# Nanobody design against nucleoid-associated protein HA039_15255

The target is nucleoid-associated protein HA039_15255 from Streptomyces liangshanensis.

Target sequence: MSQLLQQAQQMQAGLLAAQRELTELAIEGSAGGGAVRVTVDGALQLKHVFIAPEAADPNDTEHLARLILTATENARASARETATSALLPAIADTLTHGIRQHLDPRHPNAAQRPRPTPE

Starting nanobody (numbered sequentially along the chain): QVQLVESGGGSVQAGGSLRLSCAASGRSFSLYSMAWFRQAPGKERENVAVIEFIGDSTYYAESVKGRFTISRDNAKNTVYLQMNSLKPEDTAVYYCAATRIYRENLLDESEFSYWGQGTQVTVSS

Modelled complex:
């Protein structure tokens, strides 16, 4: 019972650590040849928008709006790819280490089992 | 935080090859874009190669295209620079650098948060 609870707590800690790693990423998408650049984190939270002065024409605000939408979608597409190509291996490594430690009979709890004697 | 340690530098004759390694300590290596920079005596530090954390896309300086290959092994937390057909002008201190920034283009030196100590590469004519 206590080993199963300990395993669950270790998995929860690993998932929370991976979530924090996601929020440390800065993933940029752009549009208009870089005139609009949008940054999201790995959890798709919008963090920054850059608009070059030449993209901010008060007589054509619909163009600027389209550039912002395009840059945002490009940023979010890259962030979604991170989950499948970079993040999942990092999460899997964290979970695998926790499971492997739990299944190893030579762990600190192994002293509760009788030792085989050659005699 | 991540710490970076380069190795594999040394002296080689022109036309020869060297392989640089950069070992990263810390978690989540697969979430860093990695780069090699170099600085020759009396010159500004220049970006040589980048390998990104999304899709393992690579970018190279024009002066090294076709001769240098950047690669990574996420299981070993290591990035490599294979340098072939070396020239005397490749002589420099080579630095490994890491960032959590992804951009589909070159990144400025200032956008890399973590740096190694550098390893010397000397190419004799």
């Amino acid at each position: 019972m206590s080993q199963l609870l300990q395993q669950a707590q270790q998995m929860q800690a690993g998932l929370l650590a991976a979530q924090r790693e996601l929020t440390e990423l800065a993933i940029e998408g752009s549009a208009g040849g870089g005139a609009v650049r949008v940054t999201v984190d790995g959890a798709l939270q919008l963090k920054h928008v850059f608009i070059a002065p030449e993209a901010a024409d008060p007589n054509d605000t619909e163009h600027l709006a389209r550039l912002i939408l395009t840059a945002t979608e490009n940023a979010r597409a890259s962030a979604r790819e991170t989950a499948t190509s970079a993040l999942l291996p990092a999460i899997a490594d964290t979970l695998t280490h926790g499971i492997r430690q739990h299944l190893d009979p030579r762990h600190p709890n192994a002293a509760q089992r009788p030792r085989p004697t050659p005699e | 935080q991540v710490q970076l340690v380069e190795s594999g530098g040394g002296s080689v004759q022109a036309g020869g090859s060297l392989r640089l390694s950069c070992a990263a300590s810390g978690r989540s290596f697969s979430l860093y874009s990695m780069a090699w920079f170099r600085q020759a005596p009396g010159k500004e530090r220049e970006n040589v190669a980048v390998i990104e954390f999304i899709g393992d896309s690579t970018y190279y300086a024009e002066s090294v295209k076709g001769r240098f290959t950047i690669s990574r092994d996420n299981a070993k937390n290591t990035v490599y620079l294979q340098m072939n057909s070396l020239k005397p002008e490749d002589t420099a201190v080579y630095y490994c650098a890491a960032t959590r920034i992804y951009r589909e283009n070159l990144l400025d030196e200032s956008e890399f948060s973590y740096w190694g100590q550098g390893t010397q590469v000397t190419v004799s004519s």

All structures and binding effects here are computed estimates that only experiments could confirm.

## The loops around target E21 and L25

Round 1 makes L31E+E104D in the starting nanobody, the current lead. L31 in CDR1 rests against target E21, L25 and A86, while E104 in CDR3 grazes target S78. Predicted affinity moves sharply downward, and the variant has no reliable pose. A carboxylate probably suits neither the nonpolar L25 and A86 nor the acidic E21, though E104D may contribute.

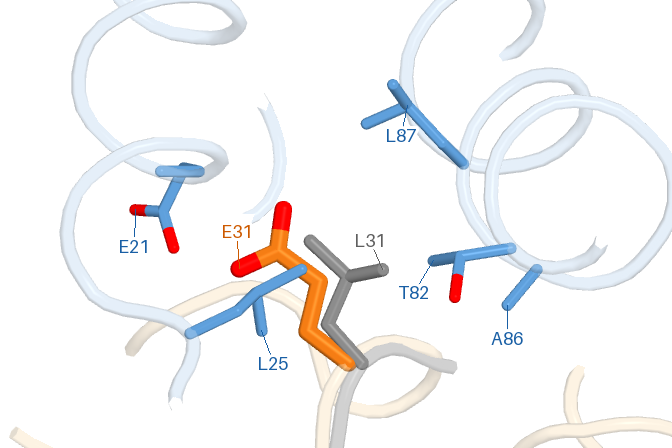
L31E laid onto the earlier pose near target E21, L25 and A86, with the old side chain gray, the new one orange and target residues blue. These views use one predicted model apiece and draw its polar contacts as dashes; the description keeps to bonds found in a majority of the models.

Round 2 examines F53I+R103K. F53 in CDR2 lies against target L25 and T82, and R103 in CDR3 forms a salt bridge with target E28. Modelled binding is greatly diminished, and placement becomes uncertain. Both replacements keep their chemical class, so the shape of the ring or the guanidinium group may matter.

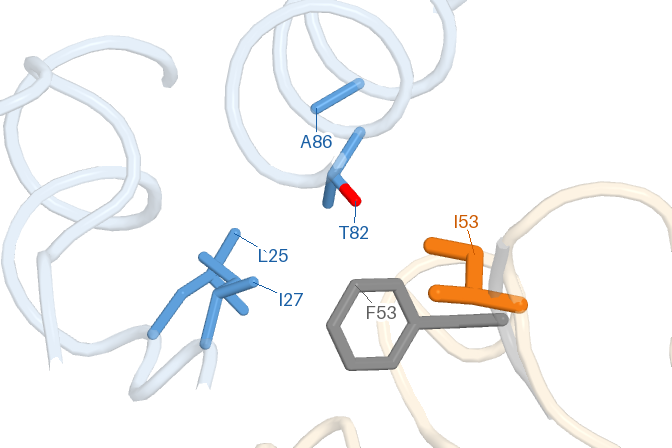
F53I beside target L25 and T82.

Round 3 tries S30T+R100L. S30 hydrogen-bonds to the backbone of target A86. R100 forms salt bridges with target E21 and E24, leans on E24 and L25, and pairs its backbone with A26. The nanobody is expected to bind far less tightly, and no dependable pose emerges. Leucine may cover this site poorly, or threonine's extra methyl may crowd the target helix.

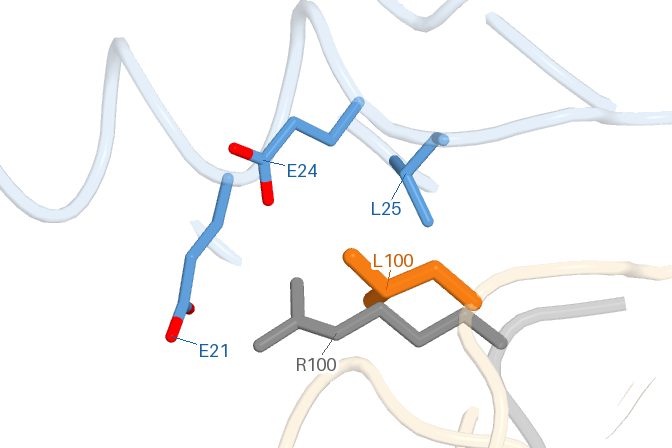
R100L near target E21, E24 and L25.

Round 4 brings S28D+R103A. S28 in CDR1 touches target E21, and R103 pairs with target E28. Against the current lead, the computed outcome is strongly negative for binding. With the pose unsettled, one can only infer that adding an acid beside one glutamate while removing another's partner is costly.

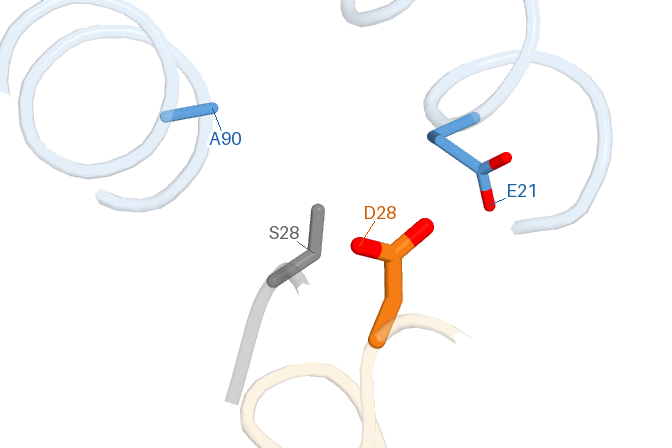
S28D with target E21 and A90.

Round 5 combines R27Y+S28I+F53L. R27 brushes target A17, S28 meets target E21, and F53 covers target L25 and T82. The variant's predicted grip is much looser, with no trustworthy pose. The lost ring is one possible cause, and a less polar CDR1 beside E21 is another.

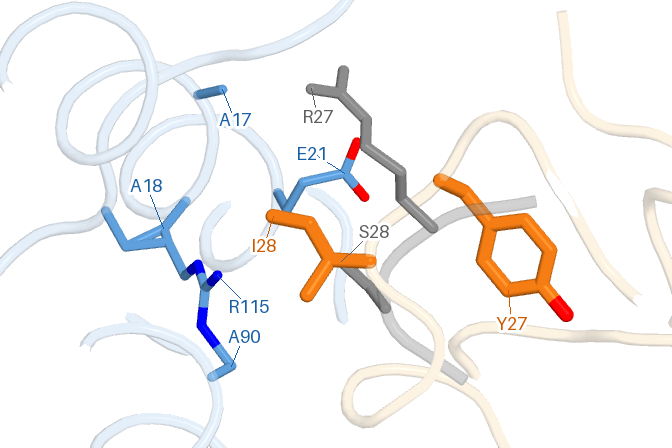
R27Y+S28I near target A17, A18 and E21.

Round 6 applies S28T+F53W, again at the serine touching target E21 and the ring over target L25 and T82. Computed affinity falls steeply, and the binding position is unclear. Aromatic character at 53 does not ensure a fit: tryptophan may be too large, although S28T could also be responsible.

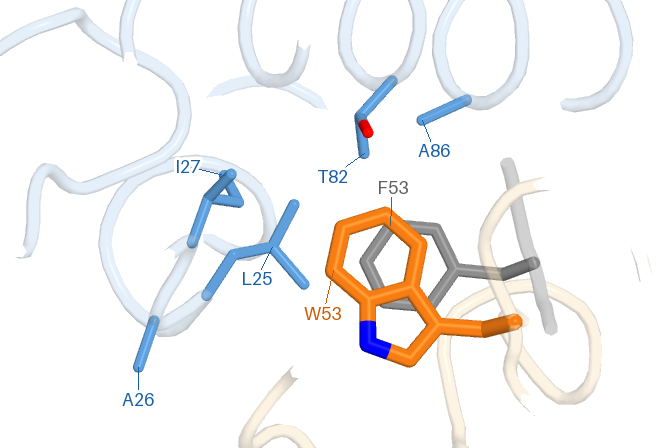
F53W among target L25, I27, T82 and A86.

Round 7 examines S28A+G55D+I101V. S28 contacts target E21, G55 in CDR2 skims target E81 and S85, and I101 in CDR3 only just reaches target A26. Predicted binding is diminished, and the pose is unreliable. Aspartate may repel E81, but the lost hydroxyl and the shorter side chain at 101 are also candidates.

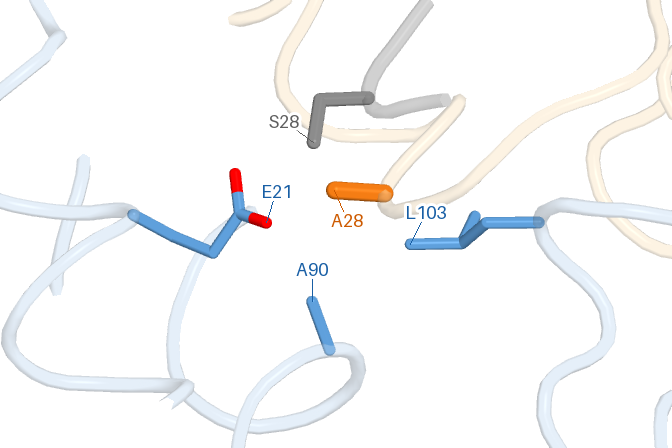
S28A with the target's E21, A90 and L103.

Round 8 tries S28K+R100Y. Both original residues contact target E21, and R100 also engages target E24, L25 and A26. The nanobody is expected to bind much less tightly. No credible pose is available to show why, or which replacement is responsible.

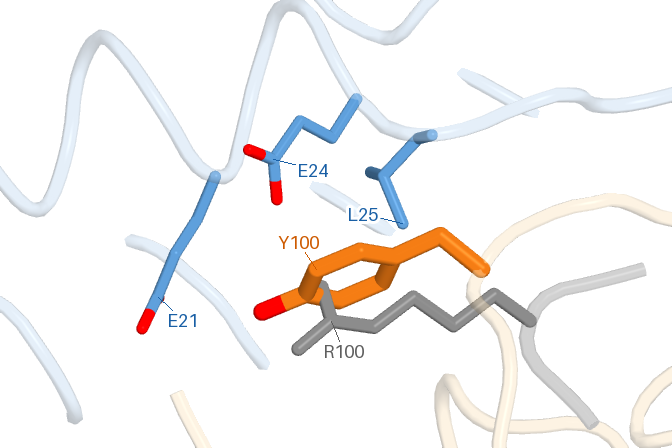
R100Y beside target E21, E24 and L25.

## The target strand at A26 to E28 and the helix at E81

Round 9 makes D56N+I101L. D56 in CDR2 has no lasting target contact, and I101 lightly touches target A26. The computed outcome is positive for binding, and this variant becomes the current lead. L101 now packs against A26, while N56 still has no stable contact. Leucine branches farther from the backbone, which may help it reach the alanine. Removing a negative charge near an acidic surface could help too.

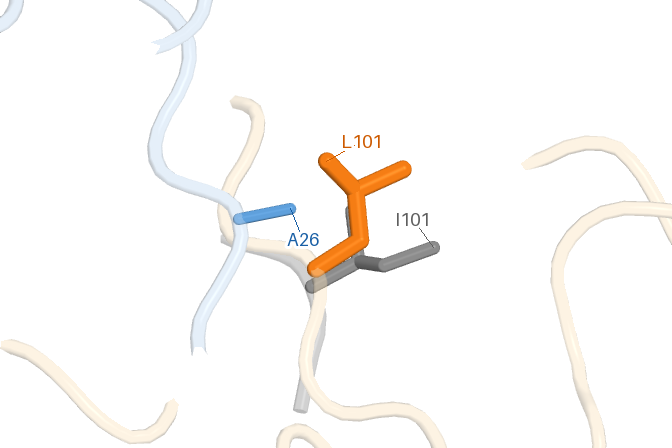
I101L next to target A26.

Round 10 combines S30K+L31M+R103G. In the new lead, S30 grazes target A86 and P89, and L31 rests on target E21, L25 and A86. R103 pairs with target E28, close to the like-charged target R37. The modelled grip is far looser, and no pose is dependable. Losing the salt bridge may outweigh any relief from R37, and the longer CDR1 side chains may fit poorly.

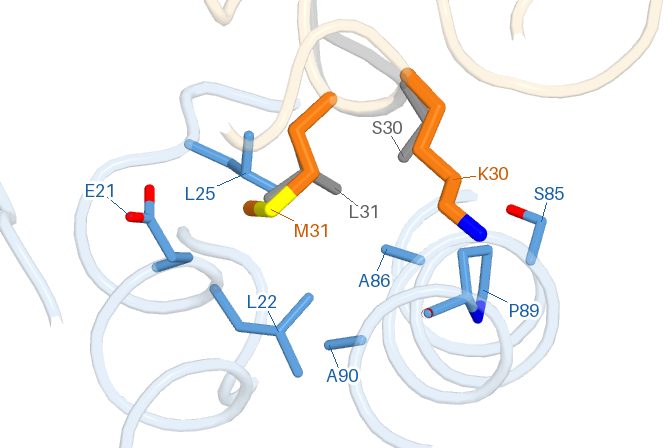
L31M+S30K laid onto the earlier pose near target E21, L25, A86 and P89.

Round 11 applies G55Q+R103T. G55 hardly reaches target E81, and R103 sits against target E28, near R37. Predicted affinity moves sharply downward, leaving the pose in doubt. Threonine cannot form a salt bridge, a plausible cost, though the glutamine's effect is not isolated.

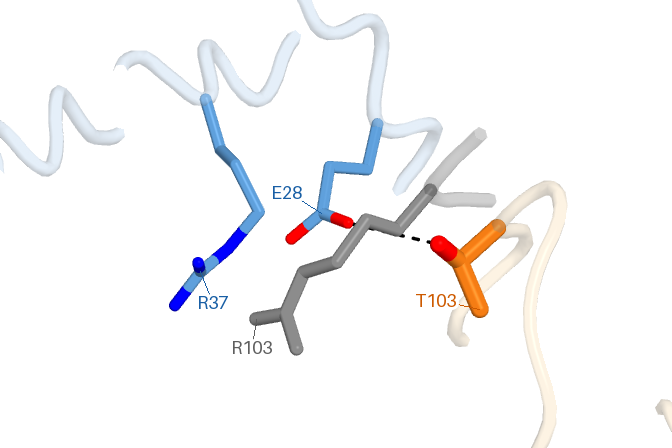
R103T with target E28 and R37.

Round 12 examines G55R+N105G+Y114N. G55 skims target E81, while the nanobody's N105 and Y114 make no persistent target contact. Computed binding is enhanced, and all three replacements pass into the current lead. The pose shifts and R55 forms a salt bridge with E81, while G105 and N114 remain without steady contacts. The new charge pair is the likeliest explanation, although the other two could act through CDR3's shape.

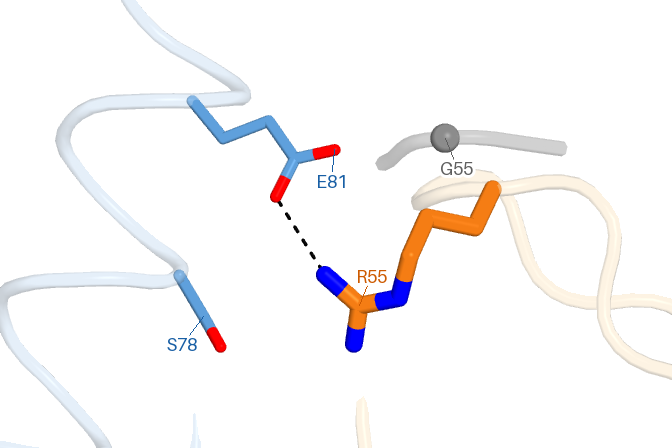
G55R beside target S78 and E81.

Round 13 tries F53H+Y102L. F53 lies on target L25 and T82. Y102 in CDR3 makes backbone hydrogen bonds with target A26 and E28 and rests against target I27 and S78. The nanobody is predicted to bind far less tightly and cannot be placed reliably. Histidine is more polar and leucine smaller than the residues they replace, so nonpolar packing probably suffers.

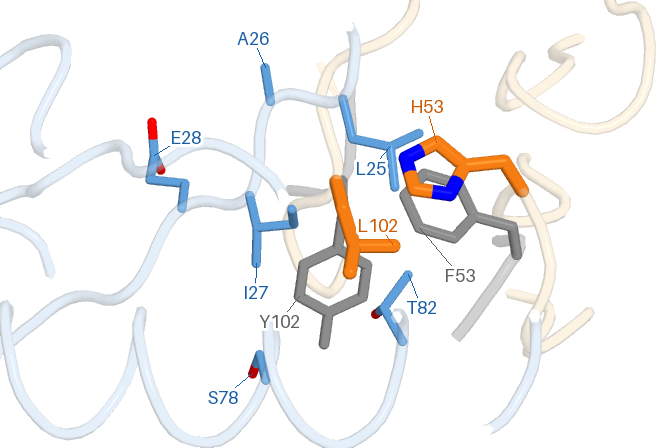
Y102L+F53H around target L25, I27, S78 and T82.

## CDR1 and CDR3 across target E21 to I27

Round 14 makes S28R+R100F. S28 now hydrogen-bonds to target E21. R100 has salt bridges with target E21 and E24, a hydrogen bond to E21's backbone, packing against E24 and L25, and backbone pairing with A26. The computed outcome is roughly flat for binding, so the lead stays.

In a shifted pose, R28 touches E21, and F100 keeps the L25 packing and A26 pairing without the salt bridges. R55 gains a hydrogen bond to target S78. The charge pairs at 100 therefore seem dispensable in this setting, perhaps because the other contacts compensate.

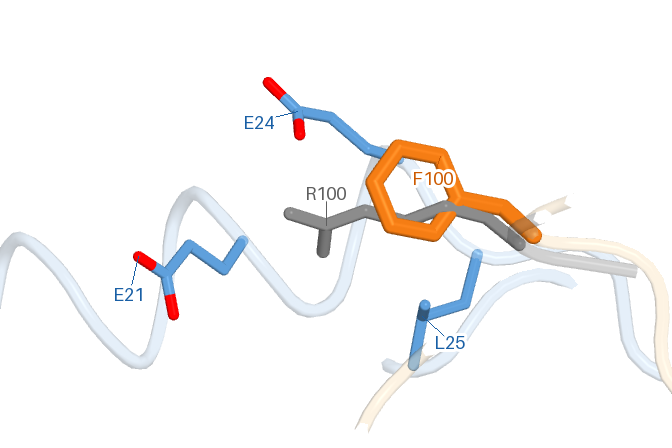
R100F near target E21, E24 and L25.

Round 15 brings L31R+R100I. L31 contacts target L25 and A86, and R100 spans target E21, E24, L25 and A26. The predicted grip is much looser than before. R31 keeps leucine's contacts and adds a salt bridge with E21, and R55 gains a hydrogen bond to target S78. However, the nanobody's R27 loses its own bridge to E21, and I100 retains only the backbone pairing. R31 seems merely to take over E21, while isoleucine, unlike phenylalanine, loses the packing against L25.

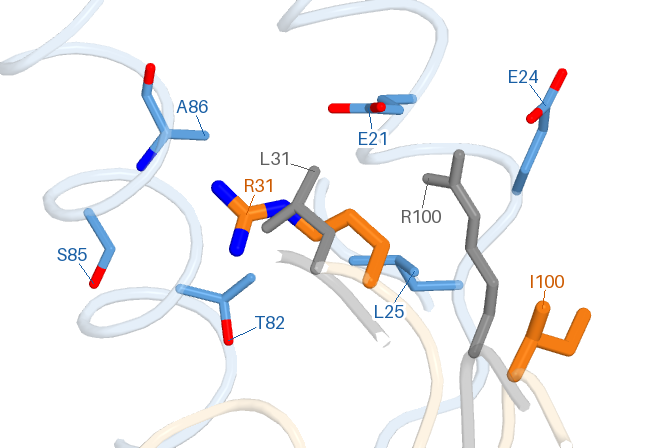
L31R+R100I with target E21, E24, L25 and A86.

Round 16 applies L31D+Y102N. L31 lies on target L25 and A86, while Y102 pairs with the target strand and touches I27 and S78. Modelled affinity drops steeply. D31 loses A86, N102 loses S78, and F53 no longer packs against target T82. The backbone hydrogen bonds survive, suggesting that they cannot make up for the packing these small polar residues give away.

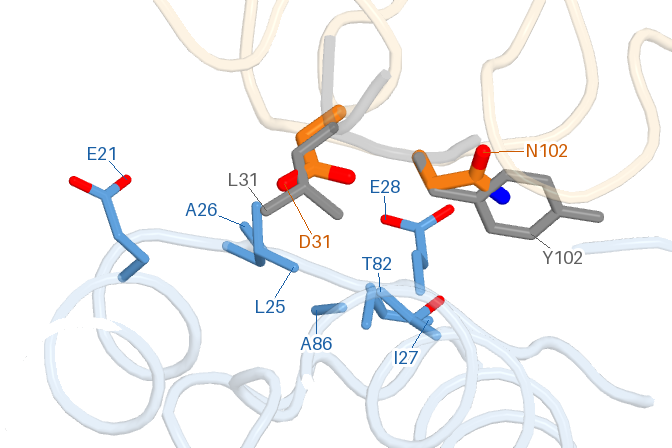
Y102N+L31D near target L25, I27, T82 and A86.

Round 17 examines S57R+L101I+N114Y, the last two restoring starting residues. L101 rests on target A26, while S57 in CDR2 and N114 have no steady target contact. Predicted binding is diminished. The pose shifts, but I101 still packs against A26, and neither R57 nor Y114 finds a lasting partner. The contacts do not explain the loss, though it agrees with round 9 in favoring designs with leucine at 101.

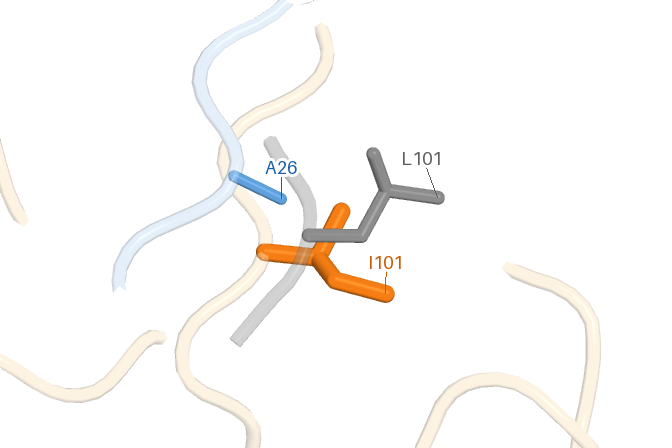
L101I next to target A26.

Round 18 tries Y102F+N114Y. Y102 pairs its backbone with target A26 and E28 and lies against I27 and S78, while N114 has no stable contact. The nanobody is expected to bind more tightly, and the variant becomes the current lead. F102 keeps all these contacts, and Y114 adds none. The pose shifts, and R55 gains a hydrogen bond to target S78. The ring appears to suffice without its hydroxyl, but the gain cannot be assigned to either replacement alone.

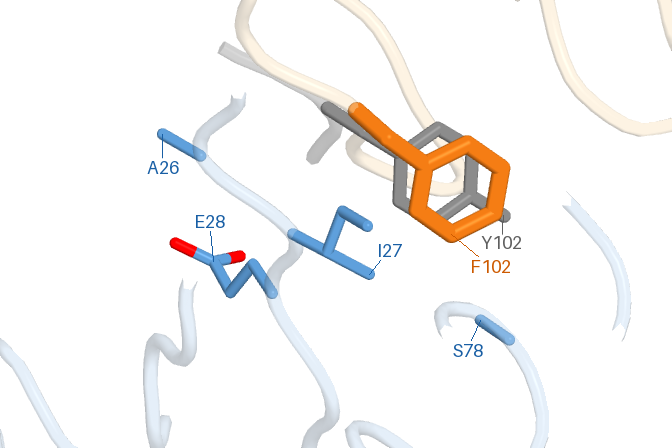
Y102F with target A26, I27, E28 and S78.

## What the target wants from a binder

The best design is the round 18 variant, carrying G55R+D56N+I101L+Y102F+N105G, with tyrosine restored at 114. It has a confidently modelled interface and is predicted to bind far better than the starting nanobody.

Final sequence: QVQLVESGGGSVQAGGSLRLSCAASGRSFSLYSMAWFRQAPGKERENVAVIEFIRNSTYYAESVKGRFTISRDNAKNTVYLQMNSLKPEDTAVYYCAATRLFREGLLDESEFSYWGQGTQVTVSS

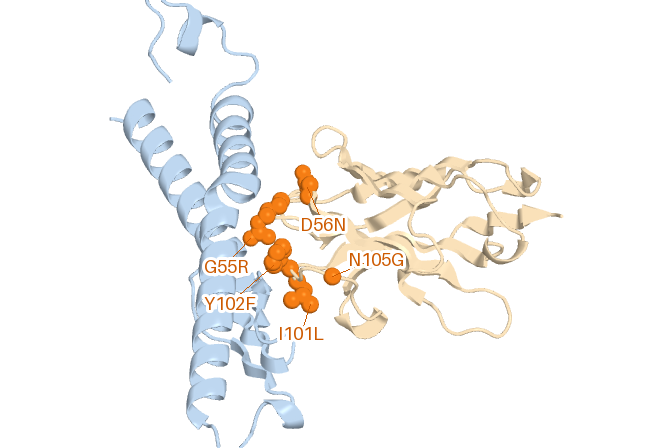
The final complex, with the target pale blue, the nanobody pale orange and side chains that differ from the start as orange spheres.

The predictions favor a nonpolar center: leucine at 31 against target L25, A86 and L87, phenylalanine at 53 over target L25 and T82, and isoleucine at 54 against target S78 and E81. CDR3 pairs its backbone with the target strand, with leucine preferred at 101 over A26 and an aromatic ring, phenylalanine in the best design, at 102 against I27 and S78.

Around this center, they favor arginines facing target glutamates: R55 with E81, R100 with E21 and E24, and R103 with E28 despite the nearby R37. Phenylalanine at 100 is tolerated alongside S28R. Serines at 28 and 30 supply hydrogen bonds to target E21 and the A86 backbone.

The predictions argue against acids at 28, 31 or 55, leucine or isoleucine at 100, smaller side chains at 102, and replacing L31, F53 or R103 even with similar residues. Every round changes several positions, so each of these preferences is inferred from combinations.